Mutations at the interface between a nanobody and a thioesterase domain-containing protein

A glutamate near the N terminus of the target, a thioesterase domain-containing protein from Sphingomonadales, placed a negative charge in a site that also took in a helix and two arginines. The binder was a 115-residue nanobody, numbered sequentially along its chain, as was the target. All structures and binding outcomes described here were computed, not measured.

Target sequence: MSEFPMALASGTFRLDAALDDRTRLSCRSEPRSGSEAHPIFAFVAALRGAGTSIETLCSLCGCSIADGPVLASCDIQYLAPMPVEQTYRVDARIAERIEKPSRRFGQAVHAFVEFSIGRGEDECARVRLHIIMPRSADHG

Starting nanobody, the first baseline: EVQLVESGGGLVQAGESLRLSCAASGSTSGIISTGWYRQPPGKQREGVAAIDDKGNTAYAESVKGRFAISKANAKNTVYLQMNSLRPEDTAVYYCKVSQGRNDYWGQGTQVTVSS

Folding the sequences together gives this model.
């Protein structure tokens, strides 16, 4: 049984054409041929635009970043185009928190964090992260 | 071990406010986060709000903008300010503290909101 979902602080992400140009160059991707940003920006918006740090996510889940959380998976659903020269709203929530045994850590919290990247009334992308947080025996 | 005492519950009318308190005692160093949970009549317990040791907060969508969680570190006390109360906020409210691998729960305090 999940004690969540709980909404996290909202944030924003500005997607400038220059940022997209630099990212495409760094990744050796094709130059942009129109207004749509590189698909990576759904993930970048989630991480850079979130109003909540990974440290805070750990703490709100009752865990410490010092115990070494790991990203188990990232799933992205693309719902609408993300043009450059736009500011996106980034909403986030802890959708699930499940504590269970772990072969790697003995005991761990599994957190599923969902981000919604939107523009105006439109949801452009949805990012779902599965984060595994070791549950430390000593926080003293 | 940590012991928690909730207080501040009661009977109020819709639109009114209440302030719940969760006072922690015992071995309170190293508390990572404190949360408020509620169990409405005949329903499963659900999360309401949480605050971590640095003051970052999270809220259930149904209470966002109406409830505010805060803490007074010198008193080892976490508060839940509940404004614009609605009948659907009626529940037993529980405080939970996370410290290391342990979660500690309070006994609960009843909040009843009449129309």

The first variant carried S98R in CDR3, and the predicted outcome was a large loss of affinity. The serine had rested against target G62, whereas the arginine variant could not be placed reliably on the target. A long, positive side chain may have been hard to accommodate near target R97 and R135, at least in this background. The baseline was unchanged.

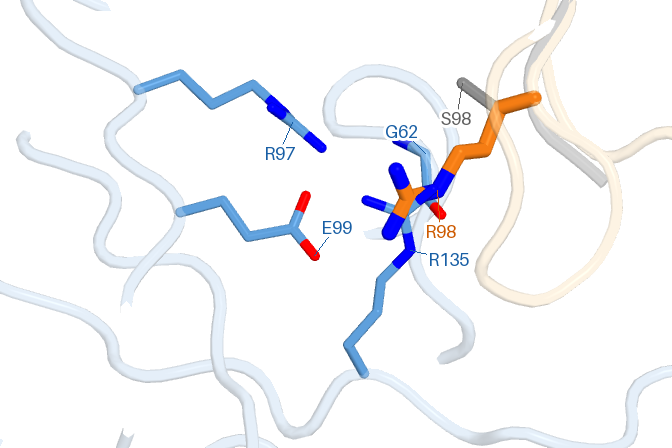
S98R is overlaid on the earlier pose, with the old side chain gray, the new one orange, and target G62, R97, E99 and R135 blue. Throughout, dashed lines are the polar contacts of just the one model drawn; a bond that most other predictions lack is treated as absent in the text.

For S33N in CDR1 with A58G in CDR2, predicted binding was much lower. Binder S33 had hydrogen bonded to the backbone of target S59, and A58 had lain against target M6. No dependable complex emerged to show whether the longer amide or the missing methyl group mattered more, and both mutations were dropped.

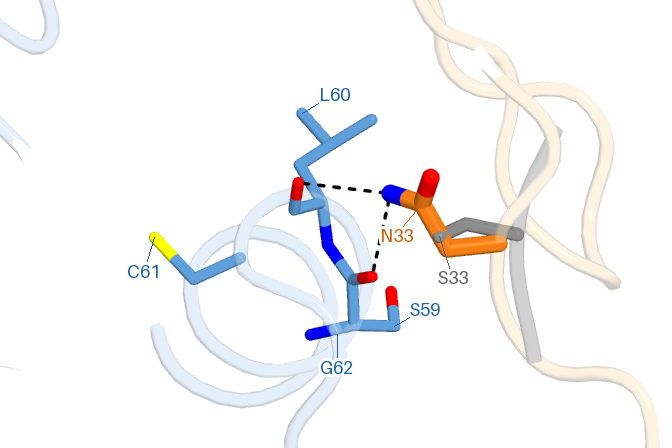
S33N is shown with target S59, L60, C61 and G62.

There was reason to expect that A50M in CDR2, combined with S98R, made binding stronger. The alanine had only grazed target M6 and L60, while the flexible, nonpolar methionine packed against both and against F4. R98 lay against target R97 despite their like charges, and the framework gained contacts with target M1 and S2 through Y37, Q44 and R45. Only A50M separated this variant from the first, so better hydrophobic packing probably drove the gain. The double mutant became the baseline.

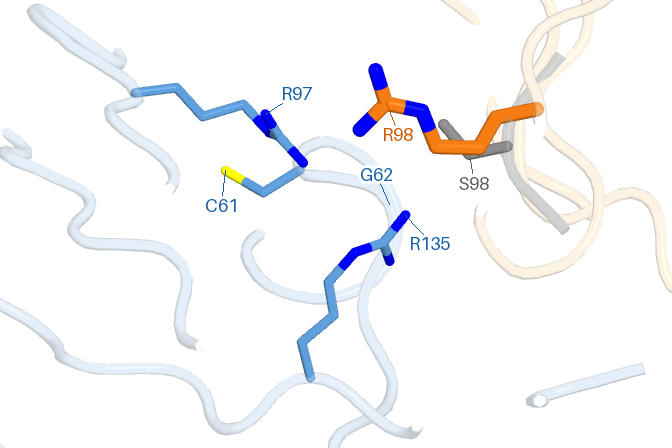
S98R is shown with target C61, G62, R97 and R135.

The main point about I51A in CDR2 was that it weakened the modelled interaction. Both side chains merely brushed target L60, so direct contact did not explain the loss. Nearby packing may have shifted: among other changes, binder I32 lost contact with target S59, and K54 stopped packing against target E55. The isoleucine was retained.

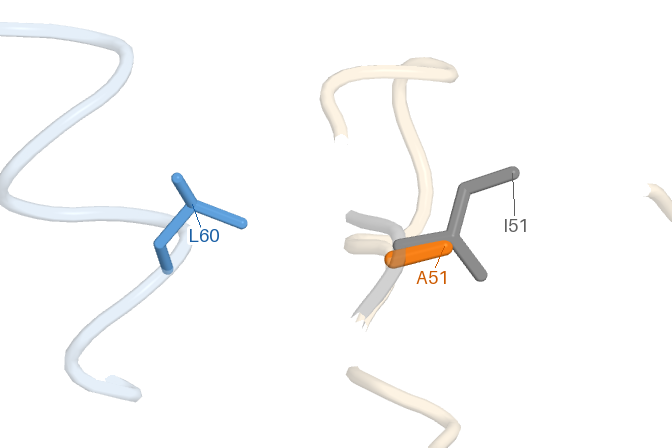
I51A is shown beside target L60.

For D52Y in CDR2 with G100R in CDR3, binding was expected to fall sharply. D52 had hydrogen bonded to target S59 and touched L60, while the backbone of G100 had bonded to target R135. The variant had no well-defined binding mode. A bulky ring against the helix or added positive charge near R135 could have been responsible, and neither was kept.

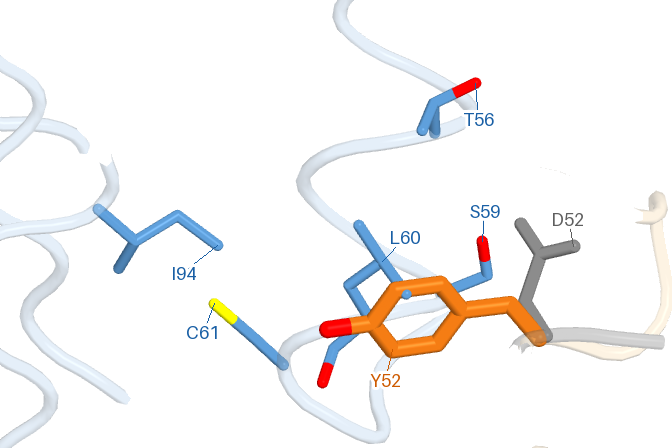
D52Y is superimposed on the earlier pose near target T56, S59 and L60.

N56F in the binder's CDR2 greatly weakened predicted binding and was discarded. The asparagine had sat against target T56 and hydrogen bonded to it. Phenylalanine cannot make that side-chain bond and needs more room, which may explain why no convincing complex was obtained.

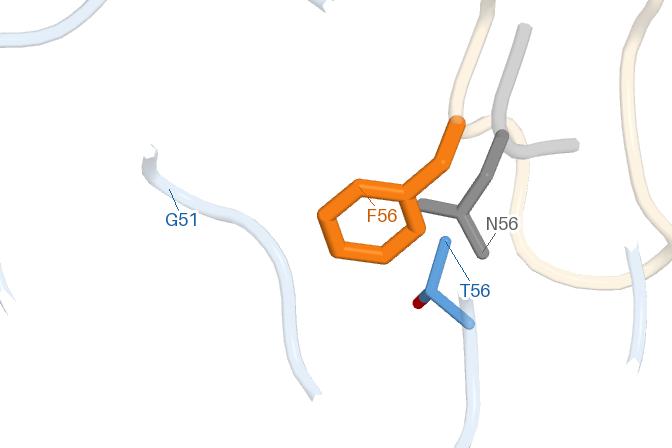
N56F is shown with target G51 and T56.

The next variant paired G30F in CDR1 with A58M, and the prediction was a large loss of affinity. G30 had made no consistent contact, and A58 had by then only skimmed target M6, A7, L8 and L60. Both mutations added bulk, but the variant's placement was too uncertain to implicate either. The baseline stood.

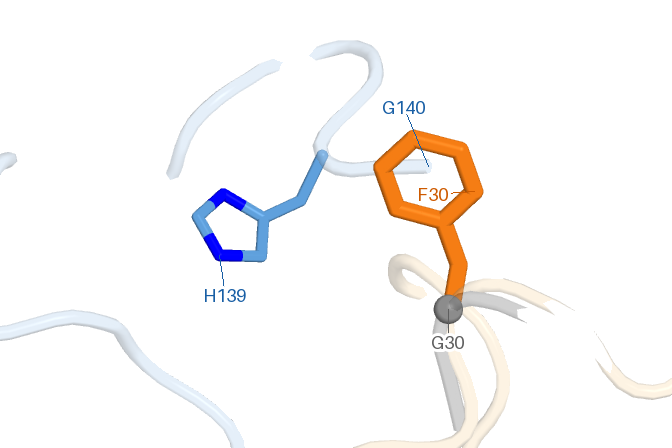
G30F is overlaid on the earlier pose with target H139 and G140.

For S33V, computed binding was higher. Serine in the baseline had only light contact with target S59 and L60, and valine kept this while also brushing G62. The contacts explained little, although a compact nonpolar side chain plausibly suited the surface beside L60. V33 joined M50 and R98 in the baseline.

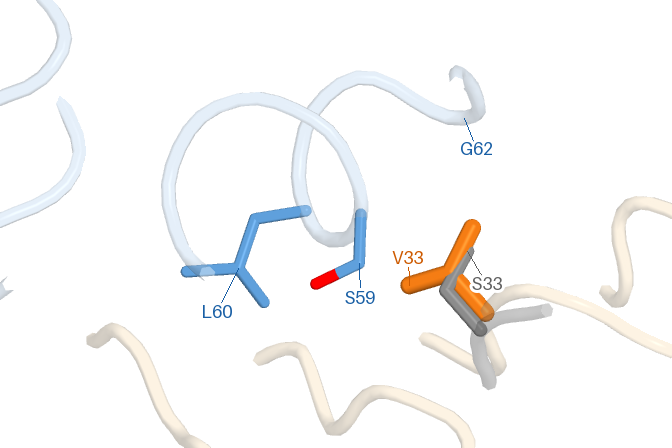
S33V is shown with target S59, L60 and G62.

There were grounds to expect that V33I with D52W made binding far weaker. Both binder positions faced target S59 and L60, and D52 had supplied a hydrogen bond to S59. Enlarging the two together may have crowded the helix, though no reliable structure was available to confirm it. Neither mutation was carried forward.

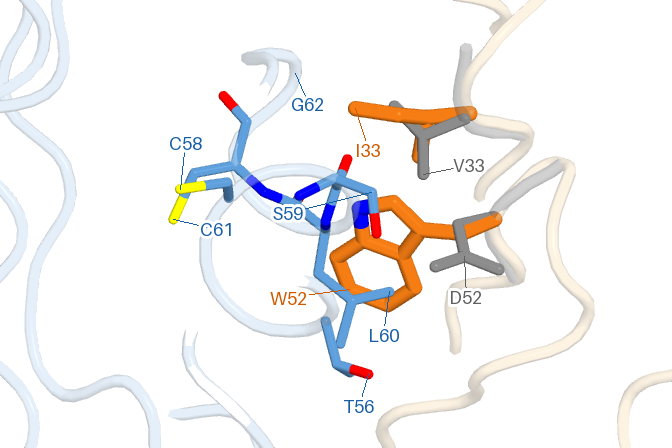
D52W and V33I are superimposed on the earlier pose near target T56, S59, L60 and G62.

The key finding for I32H in CDR1 with K96N in CDR3 was a much weaker modelled interaction. Histidine preserved the packing against target G62 and added a hydrogen bond to its backbone. The shorter, neutral asparagine, however, lost the lysine's salt bridge to target E3, and binder Y37 lost its hydrogen bond to the same glutamate. Disruption around E3 seemed the likelier cause, although the mutations were not separated. Both were rejected.

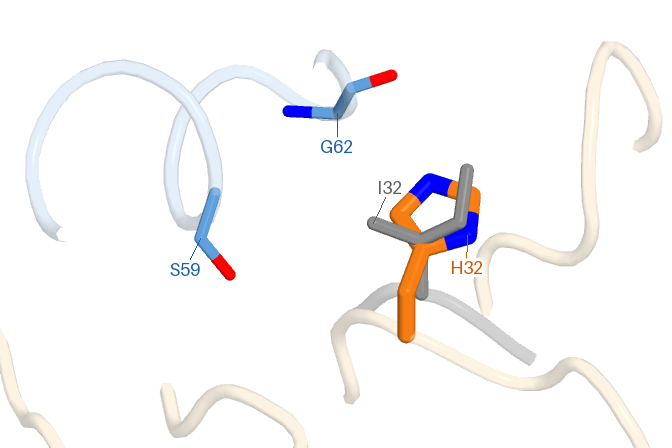
I32H is shown with target S59 and G62.

For K54S with N56G, both in CDR2, binding was expected to rise. Position 54 exchanged a salt bridge to target E55 for a hydrogen bond to target T56, while the glycine gave up the asparagine's bond to that threonine. Binder D52 also moved its hydrogen bond from target S59 to T56. The smaller residues may have let the loop settle around the threonine, and they entered the baseline as a pair.

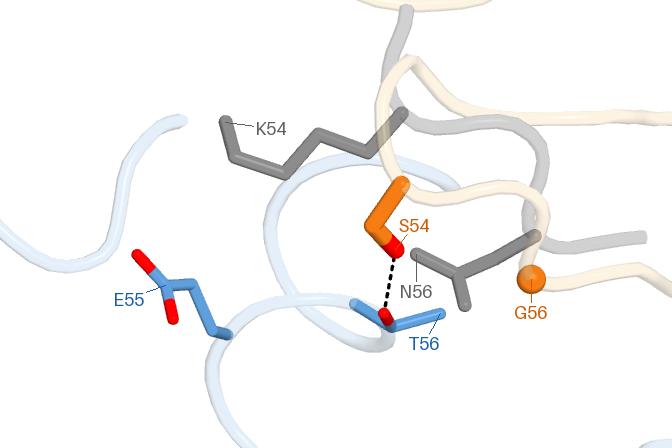
K54S and N56G are shown with target E55 and T56.

D52H with R98D in the binder severely weakened predicted binding and left no credible arrangement of the complex. D52 had bonded to target T56 and packed against S59, while R98 had sat near target R97 and R135. Reversing the charge at 98 looked favorable on electrostatic grounds, so any benefit may have been outweighed by losing the aspartate at 52 or the arginine's reach. The baseline was retained.

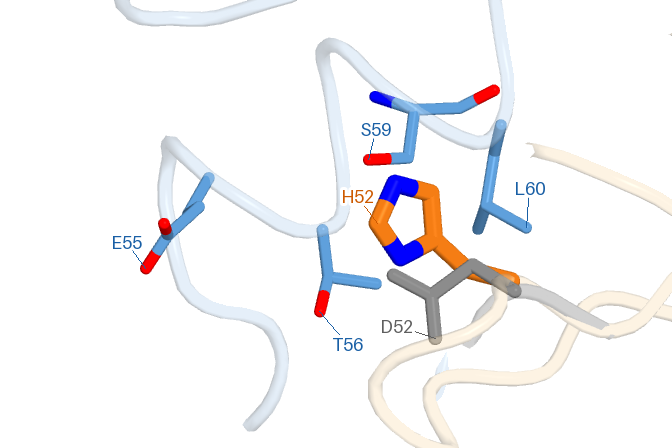
D52H is overlaid on the earlier pose with target E55, T56, S59 and L60.

For Y59W in CDR2, the predicted outcome was essentially no change in affinity. The backbone hydrogen bond to target A7 persisted, and the larger ring added packing against A7, L8 and A9, while binder M50 lost contact with target E3. This position probably contributed mainly through its backbone, and the tyrosine stayed.

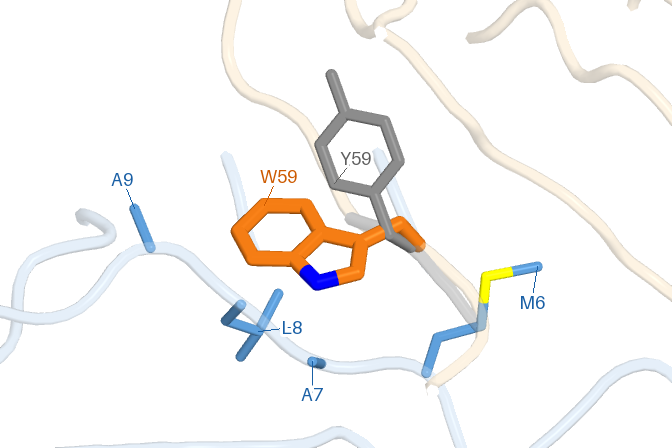
Y59W is shown with target M6, A7, L8 and A9.

For S54E with G56D, modelled binding was far lower. S54 had hydrogen bonded to target T56, and G56 had lightly touched T56 and L60. The variant could not be positioned with confidence, perhaps because the new carboxylates crowded the loop or were repelled by target E55 and binder D52. It was set aside.

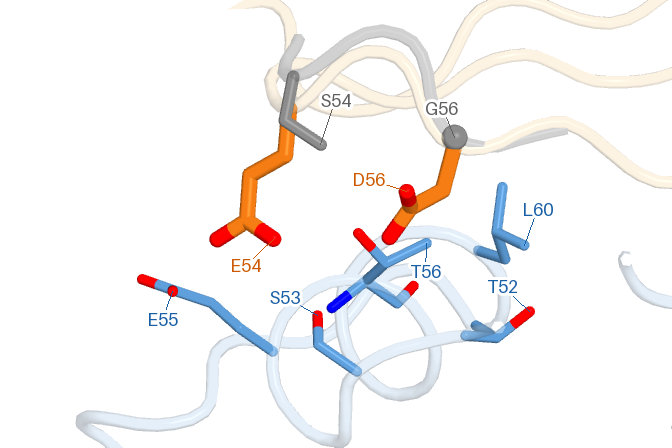
S54E and G56D are superimposed on the earlier pose near target E55, T56 and L60.

There was reason to expect that I32V with A58Q made binding much weaker. I32 had rested on target S59 and G62, and A58 had lain at the edge of target M6, A7, L8 and L60. Valine may have reduced the packing, or glutamine may have fitted poorly among nonpolar residues, but the structure was too uncertain to tell. Neither was adopted.

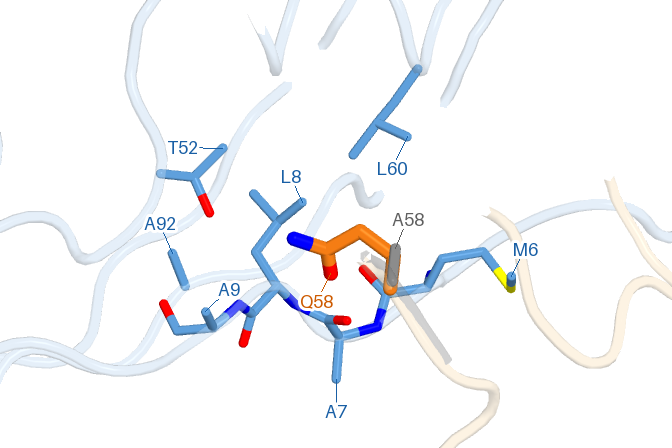
A58Q is overlaid on the earlier pose near target M6, A7, L8 and L60.

The best design therefore carried S33V, A50M, K54S, N56G and S98R. It was predicted to bind far better than the starting nanobody, with a confidently modelled interface.

Final sequence: EVQLVESGGGLVQAGESLRLSCAASGSTSGIIVTGWYRQPPGKQREGVAMIDDSGGTAYAESVKGRFAISKANAKNTVYLQMNSLRPEDTAVYYCKVRQGRNDYWGQGTQVTVSS

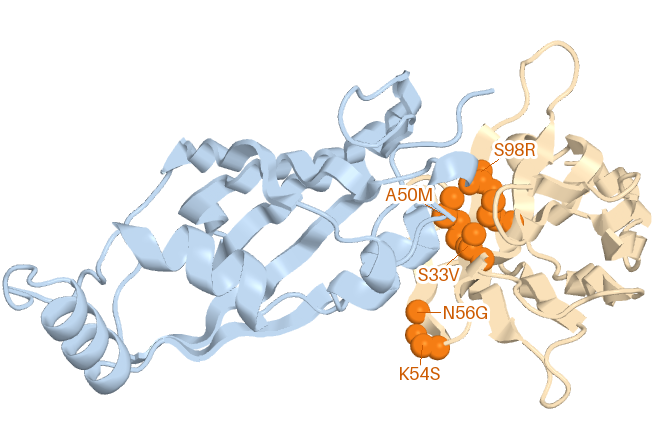
The final complex is shown with the target pale blue, the binder pale orange and the side chains that differ from the start as orange spheres.

Overall, the predictions favored a binder that held both the target's N-terminal segment and its helix. Target E3 was served by a positive side chain at binder position 96 and a hydrogen bond from Y37, while the backbones of R45 and G47 bonded to target S2, and that of Y59 to A7. A long hydrophobic side chain at 50 bridged target F4, M6 and L60. Along the helix, the favored arrangement had aliphatic residues at 32 and 33, aspartate at 52 and serine at 54 bonding to target T56, and glycine at 56. Isoleucine was preferred to alanine at 51, and tyrosine or tryptophan served at 59. In CDR3, R101 engaged target R135 and A137, while R98 was tolerated alongside M50 without evidence of a benefit of its own.

The predictions disfavored phenylalanine at 56 and arginine at 98 without M50. Less certainly, because the mutations came in pairs, they also argued against rings at 52, acids at 54 and 56, replacing the alanine at 58, and removing the lysine that paired with target E3.